# An antibody Fv against ribosomal protein uL6

The target is uL6, a protein of the large ribosomal subunit, from Methanomicrobiales. The site consists mainly of strands and loops near the start of its sequence, together with an adjoining patch from much later in the chain.

Target sequence: MGITRRVEIPPGVDVTLEESVLTVSGPKGTLTRSMRFPQIDVTLEDGELVVSTTSDKKRFLAMSGTLEALAKSMIQGVAEGYEYRMKVVYSHFPIQLKLQGNRLEINNFLGEKQPRIAKILEGVTVKLGNDEVVLTGIDREKVGNTAANIEHATRITKRDPRVFQDGIYITERA

Starting Fv: VH: EVTLKESGPALVKPTQTLTLTCTFSGFSLSTSPVFVGWIRQPPGKALEWLANIYRRDFKLYNPSLKNRLTISKDTSKNQVVLTMTNMDPVDTATYYCARELGIFAAVWGQGTMVTVSS VL: DIQMTQSPSSLSASVGDRVTITCLASEDVSQPLAWYQQKPGKAPKLLIYAADHLKSGVPSRFSGSGSGTDYTLTISSLQPEDFATYYCQQSYTQSQTFGGGTKVEIK

The predicted pose of the binder on its target:
């Protein structure tokens, strides 16, 4: 029986599908992904991306949803972009942030003398504000993974996290 | 079958602007979507991507060369044009145009050698 | 900027050998990874796109594999016409880079 999922293509976004390679272009840039997966057909029809399967197996029904979600995220990324906002939290030791190439240096975390380091993935732009870190980019996965890198770099492992809540945390996703 | 051919000057002096043209055969830019990229290769060296142009005139440029490159389509002549300003001897290379499968260069022109010297 | 480290820079092999060429990216490039073959004096030819998709008309002895940062081109049984230089290419978003190339010479 299967399922059919449709993704509408907004004005200002160009979508091409050639040999199962999806290319999505818009004002913010271009993203390319393979949409090739067993038992799942992806086609471009009348300004819509169509993801379908004839299988009733839960694995293929679920993957059709995953591919639909991926296509939607690519379209939004090239049309509007993604923005994650993170808040810098500390009690006693002011956290000092420095951008160096593809690295965010996090100094004075819990008074530590060695900086904590987070990798900034390609295509992700970092703006440092007053106790805030703003991440932007067109690839949702890269923006999210960069945010995760920053959160993970300030993970507290040798103290009680109920008492020591210093860190850099995601507060808004757009 | 789609084929591509690069044309332009074989010799350019330093500081001059290079204009290269990619002409399509077996396909019409005015009636069909075509994605075109430009790639160069200095003698004996690796390939270097320059620019892409897509449908609806979306464009990408190599960030290290962005201020020197302009890519455009001329659908009336069935051509894609690349302009590169302020040429230098290090820009001596074979310049290729290619038809894109997404952003992968699926069909290449034969290339045109451009020498930059006094 | 994503760097592509291709190895080896050259190799010699006999007809019938299995040949493996490696591309290492400085960060995850996901799926927009391609492999090209270039013979002396000729334009490159696309072999593999999206890491593991064989281009139509390319012999099945060529295959691509890998994910994340590590990618491999394999020639299962080297033929005389496979003498060439091979390049990988990442095409992630707005930065496209080629590897330095691997020259395959037949003994």
């Amino acid at each position: 029986m299967g399922i059919t999922r449709r993704v509408e293509i907004p004005p200002g976004v160009d979508v091409t599908l050639e040999e199962s390679v999806l290319t999505v272009s818009g004002p913010k840039g271009t993203l390319t992904r393979s949409m090739r997966f067993p038992q799942i057909d992806v086609t471009l029809e009348d300004g819509e991306l169509v993801v379908s399967t004839t299988s009733d197996k839960k694995r293929f029904l679920a993957m059709s949803g995953t591919l639909e979600a991926l296509a939607k995220s690519m379209i939004q990324g090239v049309a509007e972009g993604y923005e994650y906002r993170m808040k810098v939290v500390y009690s006693h030791f002011p956290i000092q942030l420095k951008l160096q190439g593809n690295r965010l240096e996090i100094n004075n975390f819990l008074g530590e003398k060695q900086p904590r380091i987070a990798k900034i993935l390609e295509g992700v732009t970092v703006k440092l504000g007053n106790d805030e870190v703003v991440l932007t980019g067109i690839d949702r996965e890269k923006v999210g993974n960069t945010a995760a890198n920053i959160e993970h770099a300030t993970r507290i492992t040798k103290r009680d996290p109920r008492v020591f809540q210093d860190g850099i945390y995601i507060t808004e996703r757009a | 079958e789609v084929t591509l051919k690069e044309s332009g000057p074989a010799l350019v002096k330093p500081t001059q602007t290079l204009t290269l043209t990619c002409t399509f055969s077996g396909f019409s830019l005015s009636t069909s979507p075509v994605f075109v990229g430009w790639i160069r290769q200095p003698p004996g060296k690796a390939l270097e991507w320059l620019a892409n142009i897509y449908r609806r005139d979306f464009k990408l440029y190599n960030p290290s060369l962005k201020n020197r490159l302009t890519i455009s389509k001329d659908t009336s002549k069935n051509q894609v044009v690349l302009t590169m300003t302020n040429m230098d001897p290090v820009d001596t290379a074979t310049y290729y145009c290619a038809r894109e499968l997404g952003i992968f260069a699926a069909v290449w022109g034969q290339g045109t050698m451009v020498t930059v010297s006094s | 900027d994503i760097q592509m480290t291709q190895s080896p820079s050259s190799l010699s092999a006999s007809v019938g050998d299995r040949v493996t060429i490696t591309c290492l990216a400085s960060e995850d490039v996901s799926q927009p990874l391609a492999w090209y073959q270039q013979k002396p004096g000729k334009a490159p030819k696309l072999l593999i796109y999206a890491a593991d998709h064989l281009k139509s008309g390319v012999p099945s002895r060529f295959s691509g594999s890998g994910s994340g940062t590590d990618y491999t081109l394999t020639i299962s049984s080297l033929q005389p016409e496979d003498f060439a230089t091979y390049y990988c290419q990442q095409s992630y978003t707005q930065s496209q880079t080629f590897g330095g190339g691997t020259k395959v010479e037949i003994k």

Every structure and every effect on binding described here is a computed prediction, not a measurement. Antibody residues are marked HC or LC for the heavy or light chain, and numbering runs sequentially along each chain rather than following an antibody scheme.

In the starting model, the heavy chain covers the strands bearing target D14, E18, V21 and T30. The light chain reaches from target S34 and R36 across to target E122 and K142. Each mutant is made from the best design so far.

## The heavy-chain loops over the target's strands

The first mutant is HC F35H + F58S + L101I, one change in each heavy-chain CDR. HC F35 rests on target T16, HC F58 covers target D14, S25 and G26, and HC L101 lies against target E18 and E19. The predicted effect is that binding gets stronger, and all three changes are carried forward.

HC I101 adds target V21 to its contacts, while HC H35 and S58 only graze the surface. HC R55 now leans on target T16, and LC Q94 loses a hydrogen bond to the target K28 backbone. The added hydrophobic contact may explain the gain, but the three changes cannot be separated.

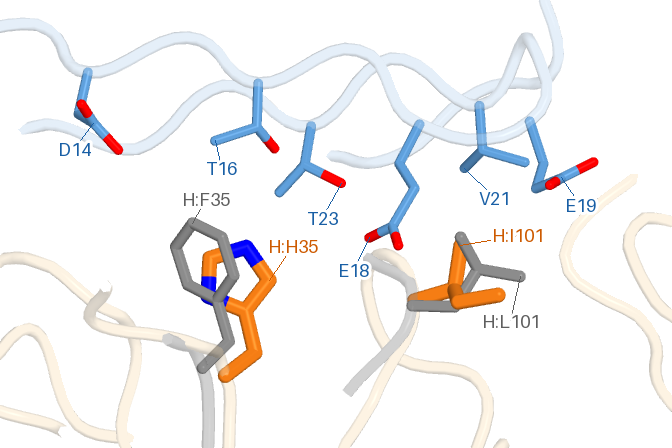
HC L101I and F35H near target T16, E18, E19, V21 and T23, with old side chains gray, new ones orange and target residues blue. In every panel, a dashed line is a polar contact in that particular model; a bond that most other predictions lack is treated as absent in the text.

Next comes HC I101T + HC F104Y + LC S30G. In CDR-H3, HC I101 and F104 both contact target V21, while LC S30 in CDR-L1 brushes target R33 and E141. The computed call on binding is a large loss. No reliable pose emerges, so there are no new contacts to read. Bringing two hydroxyl groups toward a valine plausibly spoils a small hydrophobic patch, though the glycine could also loosen its loop.

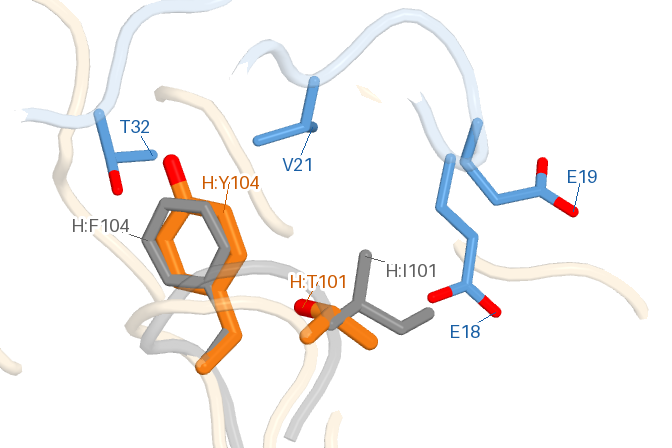
HC I101T and F104Y laid onto the earlier pose, with target E18, E19, V21 and T32.

HC I103A trims a CDR-H3 isoleucine that sits against target T32. Per the model, it probably impairs recognition severely, and the Fv can no longer be placed with confidence. In this version of the loop, the larger side chain may be needed for packing or for holding the loop's shape.

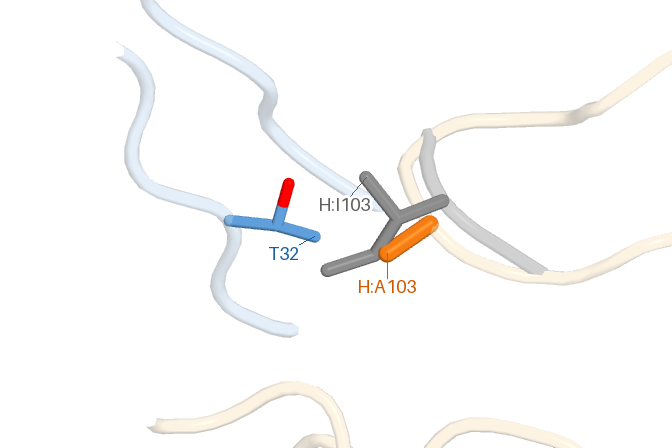
HC I103A overlaid on the earlier pose, beside target T32.

## Salt bridges and the rim of the site

HC R99H + LC E27M + LC Y49G alters three polar contacts. HC R99 in CDR-H3 forms a salt bridge with target E18. LC E27 in CDR-L1 forms another with target K142 and hydrogen-bonds to the target E122 backbone. LC Y49, a framework residue, hydrogen-bonds to target E19 and rests on target V21.

Should the binder carry these changes, its affinity is expected to fall sharply. The model settles on no clear arrangement. Losing two charge pairs and an aromatic ring is a reasonable explanation, with the share of each unknown.

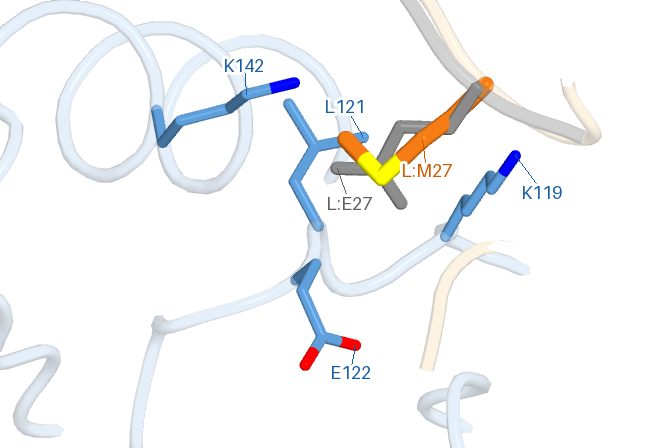
LC E27M laid onto the earlier pose, with target K119, L121, E122 and K142.

HC L60N replaces a CDR-H2 leucine that has no consistent contact with the target. Compared with the best design so far, it is predicted to reduce affinity greatly, leaving no trustworthy pose. The contacts do not explain this; perhaps the leucine supports its loop in a way a polar amide cannot.

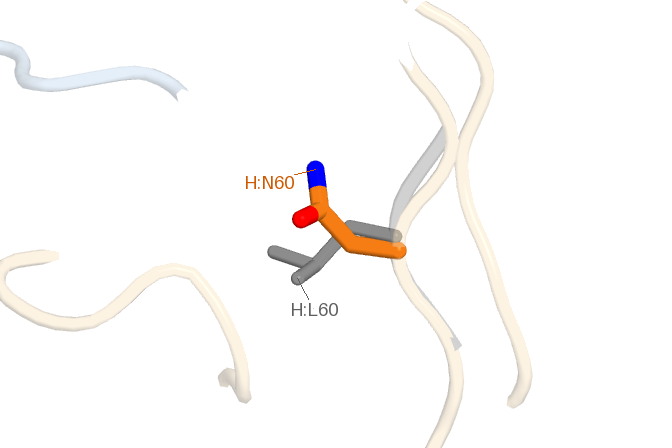
HC L60N on the earlier pose, with no target residue close enough to draw.

HC H35F + LC P32N restores the CDR-H1 phenylalanine and replaces a CDR-L1 proline. HC H35 only skims target T16 and T23, and LC P32 has no regular partner on the target. The likely effect, as modelled, is stronger binding, and both changes are kept.

HC F35 now lies on target T23 and T30, and LC N32 hydrogen-bonds to the target T32 backbone, which proline's side chain cannot do. HC Y54 leaves target T30 to rest on target S25 and hydrogen-bond to target T16. HC S58 gains a hydrogen bond to target S25, while HC R55 loses its packing on target T16. The ring, the amide or both could be responsible.

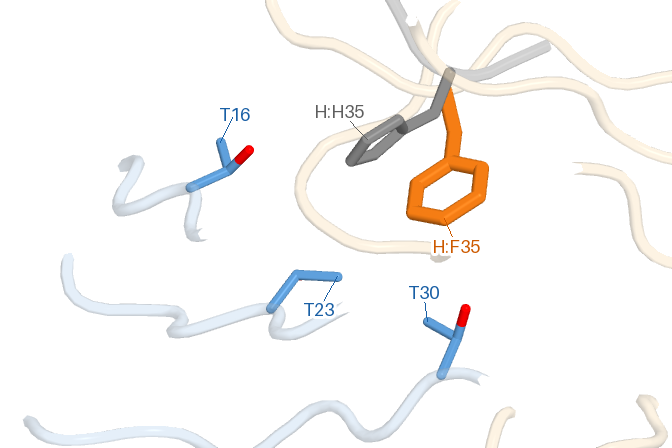
HC H35F with target T16, T23 and T30.

## CDR-H2, CDR-H3 and CDR-L2

HC I103A is tried on this new background, where the isoleucine still contacts target T32. The predicted binding call is a large loss, with no dependable pose. The two changes just adopted apparently do not make up for the shorter side chain.

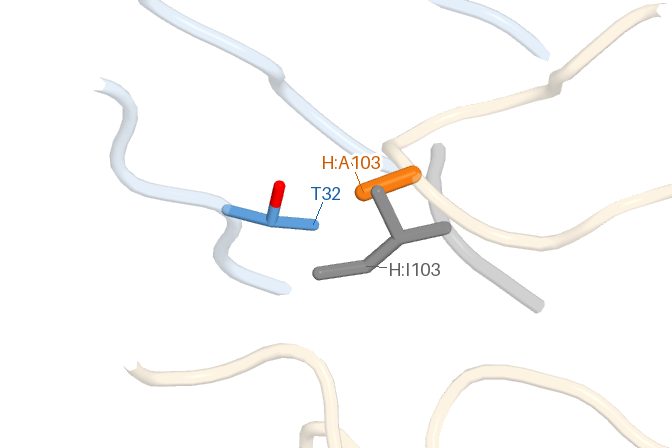
HC I103A beside target T32.

HC S58F + I103A pairs that truncation with a return to phenylalanine in CDR-H2. It replaces the serine hydrogen-bonded to target S25 as well as the isoleucine on target T32. Per the model, recognition is probably badly impaired, and the bound geometry is uncertain. Restoring the ring is evidently not enough to accommodate the alanine here.

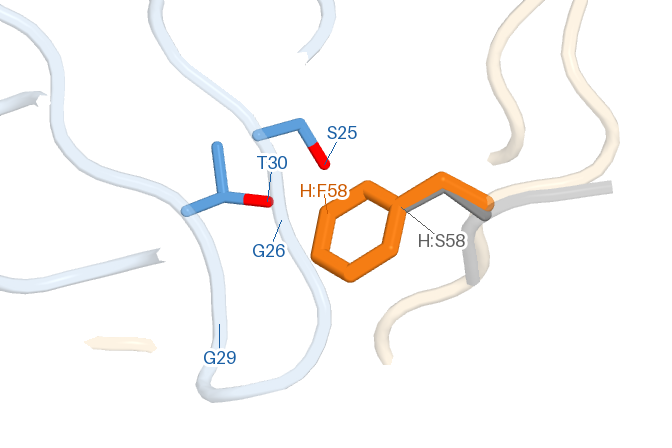
HC S58F laid onto the earlier pose, with target S25, G26, G29 and T30.

HC S58F + L60N again replaces the serine bonded to target S25, this time along with the nearby leucine, which still lacks a steady contact. Should the binder carry this pair, its modelled affinity drops steeply. No convincing complex forms. Since HC L60N was damaging alone, it is the likelier cause.

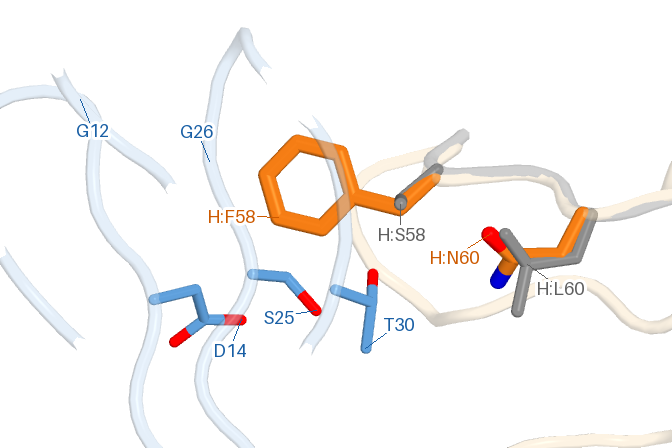
HC S58F and L60N with target G12, D14, S25, G26 and T30.

HC S58F + L60N + I103A combines all three, altering the contacts with target S25 and T32 together. Against the best design so far, it is predicted to reduce affinity greatly. The pose is again unresolved, and nothing suggests that these changes compensate for one another.

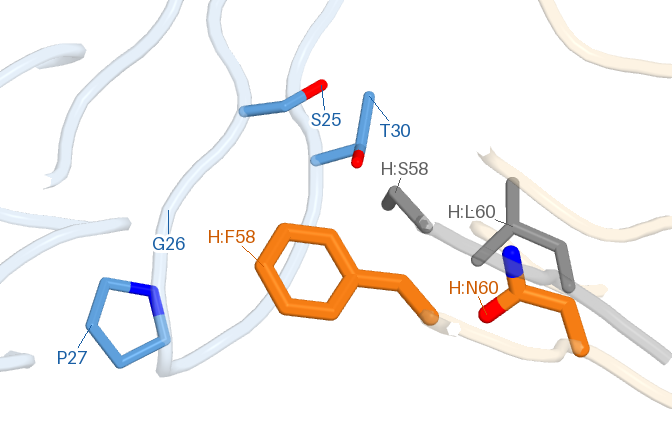
HC S58F and L60N with target S25, G26, P27 and T30.

HC R56Y + LC H53Q involves the second CDR of each chain. HC R56 forms a salt bridge with target D14, and LC H53 hydrogen-bonds to target S34 and R36 while lying against the arginine. The expected effect is much weaker binding, with no well-defined pose. Tyrosine cannot supply the positive charge and glutamine lacks histidine's flat ring, so either change might account for it.

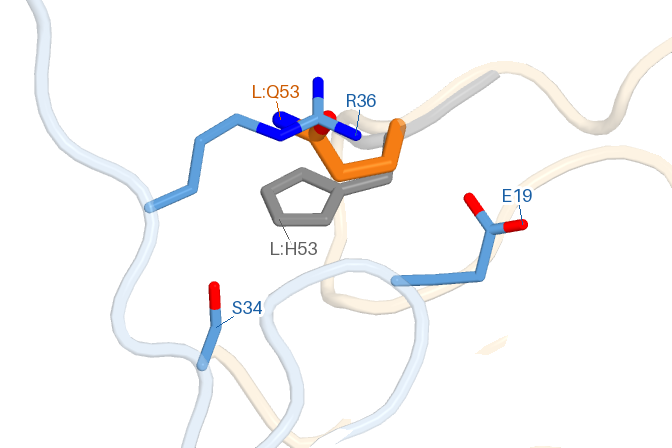
LC H53Q overlaid on the earlier pose, with target E19, S34 and R36.

HC S58F + E100T changes the serine bonded to target S25 and a CDR-H3 glutamate that just reaches target E18. The computed binding call is a gain, and this becomes the best design so far.

HC F58 spreads over target D14, S25 and G26, where the glycine leaves room for a flat ring. HC T100 remains at the fringe of target E18. Around them, HC F35 shifts from target T30 to T16, HC Y54 trades target T16 and S25 for T30, and HC R55 again leans on target T16. The gain may reflect both broader packing and the removal of a negative charge near a target glutamate.

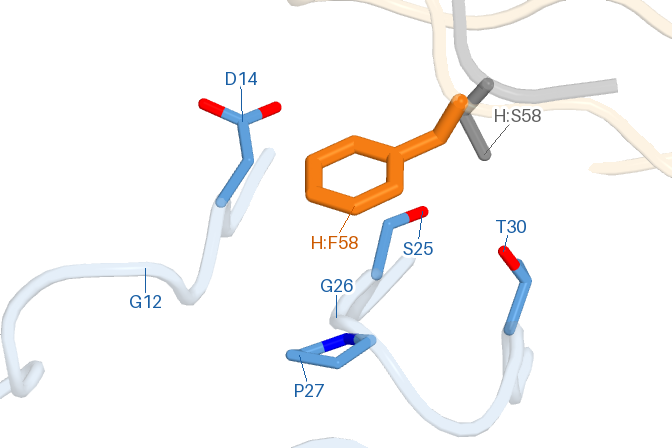
HC S58F with target D14, S25, G26, P27 and T30.

## The light chain around target K142

LC E27L + Y92W + Q94S changes CDR-L1 and CDR-L3. LC E27 pairs with target K142 and bonds to the target E122 backbone. LC Y92 lies against target R33 and K142 and hydrogen-bonds to target D139 and E141. LC Q94 bonds to the target T30 backbone and touches target I138.

Per the model, this mutant probably impairs recognition severely, and it yields no reliable pose. Leucine has no charge, tryptophan no hydroxyl and serine little reach, so each could disrupt this polar network.

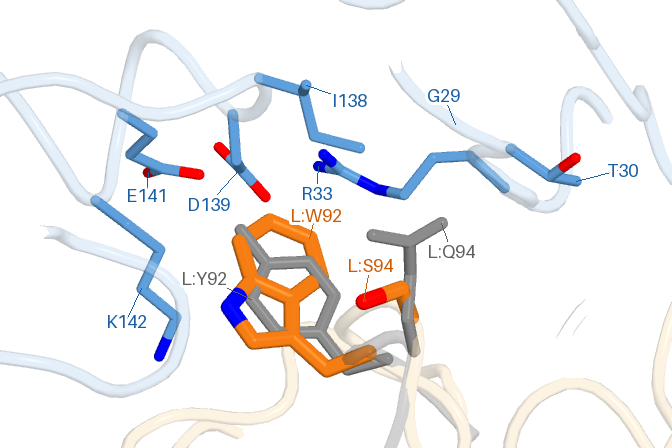
LC Y92W and Q94S laid onto the earlier pose, with target T30, R33, I138, D139, E141 and K142.

## The heavy chain from target D14 to T32

HC I103A is now made with HC F58 and T100 in place, a setting in which the isoleucine only grazes target T32. Should the binder carry it, its affinity is predicted to rise, and the change is kept.

The alanine also just brushes target T32. LC Y92 gains a backbone hydrogen bond with target R33 and packing against target D139, while HC R55 loses its packing on target T16. The smaller residue may let the light chain settle closer. This design differs from the earlier HC S58F + I103A mutant only by HC E100T, so that change is what makes the combination workable in the model, perhaps by altering how CDR-H3 sits.

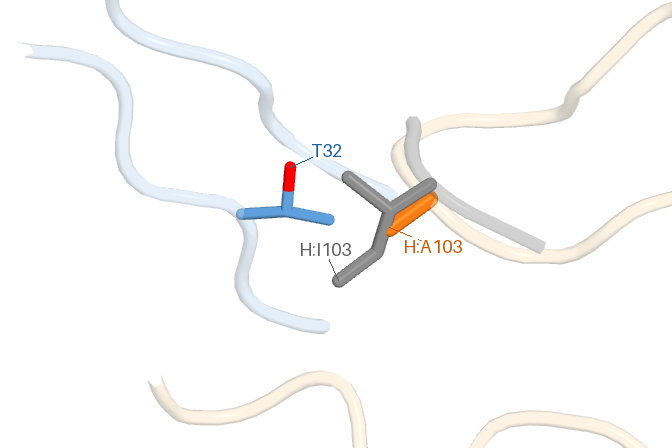
HC I103A next to target T32.

HC I101K + F104V alters the isoleucine spanning target E18, E19 and V21, and the phenylalanine that shares that valine. Compared with the best design so far, it is predicted to reduce affinity greatly, and the Fv finds no definite position. A lysine might look suited to two glutamates, but any attraction seems to be outweighed by lost hydrophobic cover or a disturbed loop.

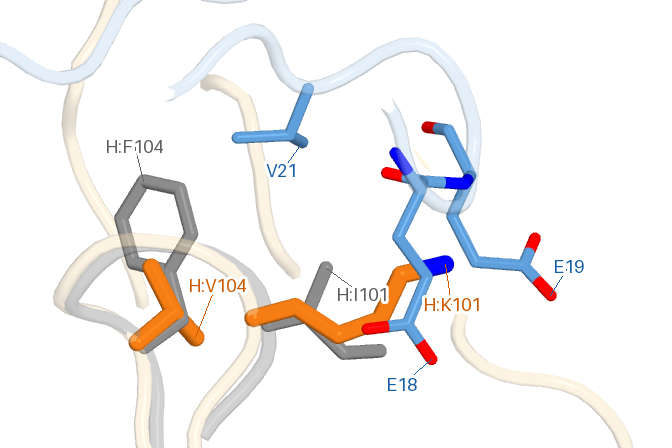
HC I101K and F104V on the earlier pose, with target E18, E19 and V21.

HC R55W + F58S changes two CDR-H2 residues. HC R55 forms a salt bridge with target D14 and a hydrogen bond with target T16, and HC F58 covers target D14, S25 and G26. The predicted effect is that binding gets far weaker.

The tryptophan hardly reaches target D14, and the serine only skims target S25 and T30. Packing is also lost between HC L60 and target T30, HC F104 and target V21, and LC Q94 and target I138. Since HC S58 was tolerated in earlier designs, replacing the arginine is the likelier main cause.

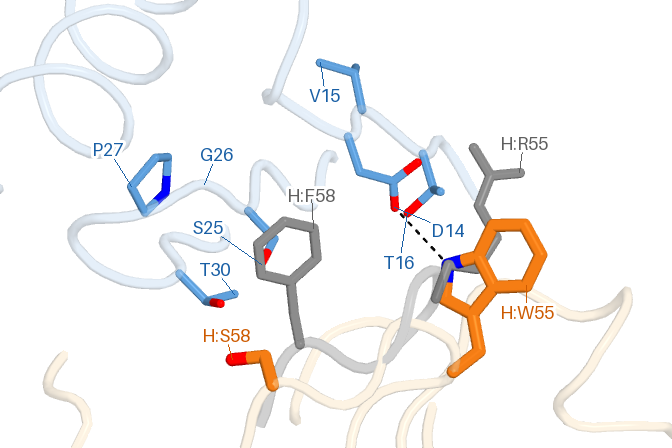
HC F58S and R55W with target D14, T16, S25, G26 and T30.

HC F58I + I101L replaces the ring over target D14, S25 and G26, and returns the isoleucine on target E18, E19 and V21 to leucine. The modelled binding call is a loss, though a milder one.

HC I58 holds only target S25. HC L101 keeps the isoleucine's partners, but HC F104 comes off target V21 and HC Y54 off target T23. LC Y92 exchanges its backbone hydrogen bond with target R33 for another bond to that residue. The missing ring is the more visible explanation, although the leucine may contribute by displacing its neighbour.

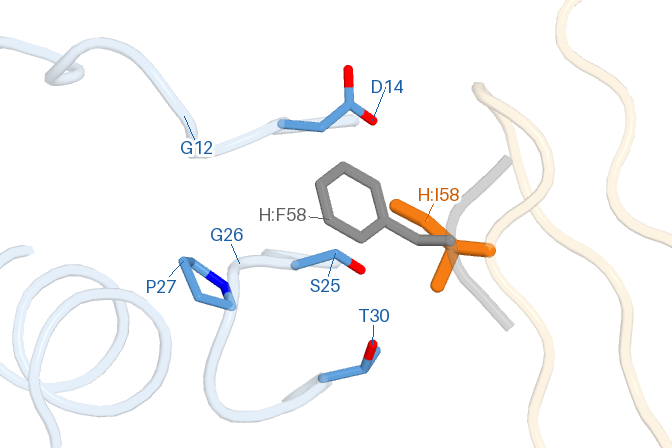
HC F58I with target D14, S25, G26, P27 and T30.

## The interface as a whole

The best design overall carries HC E100T + HC L101I + HC I103A + LC P32N, with HC F35 and F58 as they were at the start. It is predicted to bind far better than the starting Fv, through a confidently modelled interface.

Its sequence: VH: EVTLKESGPALVKPTQTLTLTCTFSGFSLSTSPVFVGWIRQPPGKALEWLANIYRRDFKLYNPSLKNRLTISKDTSKNQVVLTMTNMDPVDTATYYCARTIGAFAAVWGQGTMVTVSS VL: DIQMTQSPSSLSASVGDRVTITCLASEDVSQNLAWYQQKPGKAPKLLIYAADHLKSGVPSRFSGSGSGTDYTLTISSLQPEDFATYYCQQSYTQSQTFGGGTKVEIK

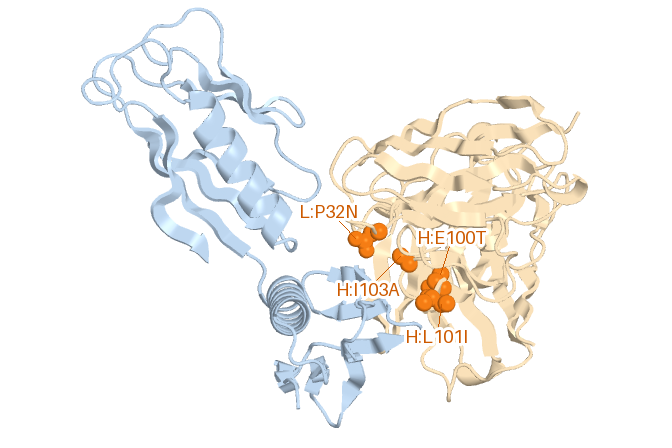
The whole final complex, with the target pale blue, the binder pale orange and side chains that differ from the start as orange spheres.

The predictions favor a binder that matches the target's charges: arginines at HC 55 and 56 for target D14, arginine at HC 99 for target E18, and glutamate at LC 27 for target K142. Over the strands they favor aromatic rings at HC 35 and 58, with hydrophobic HC I101 and F104 around target V21. LC H53, Y92 and Q94 supply hydrogen bonds along the rest of the site. Most of these positions were changed only in groups, so their individual importance is inferred.

The predictions also favor leucine over asparagine at HC 60, and neutral threonine over glutamate at HC 100. Alanine is preferred at HC 103 only in the design carrying HC T100 and F58; in the other backgrounds tried, isoleucine is much safer. What they argue against is stripping out the salt bridges, putting polar or smaller side chains around target V21, and assuming that a residue with little direct contact is free to change.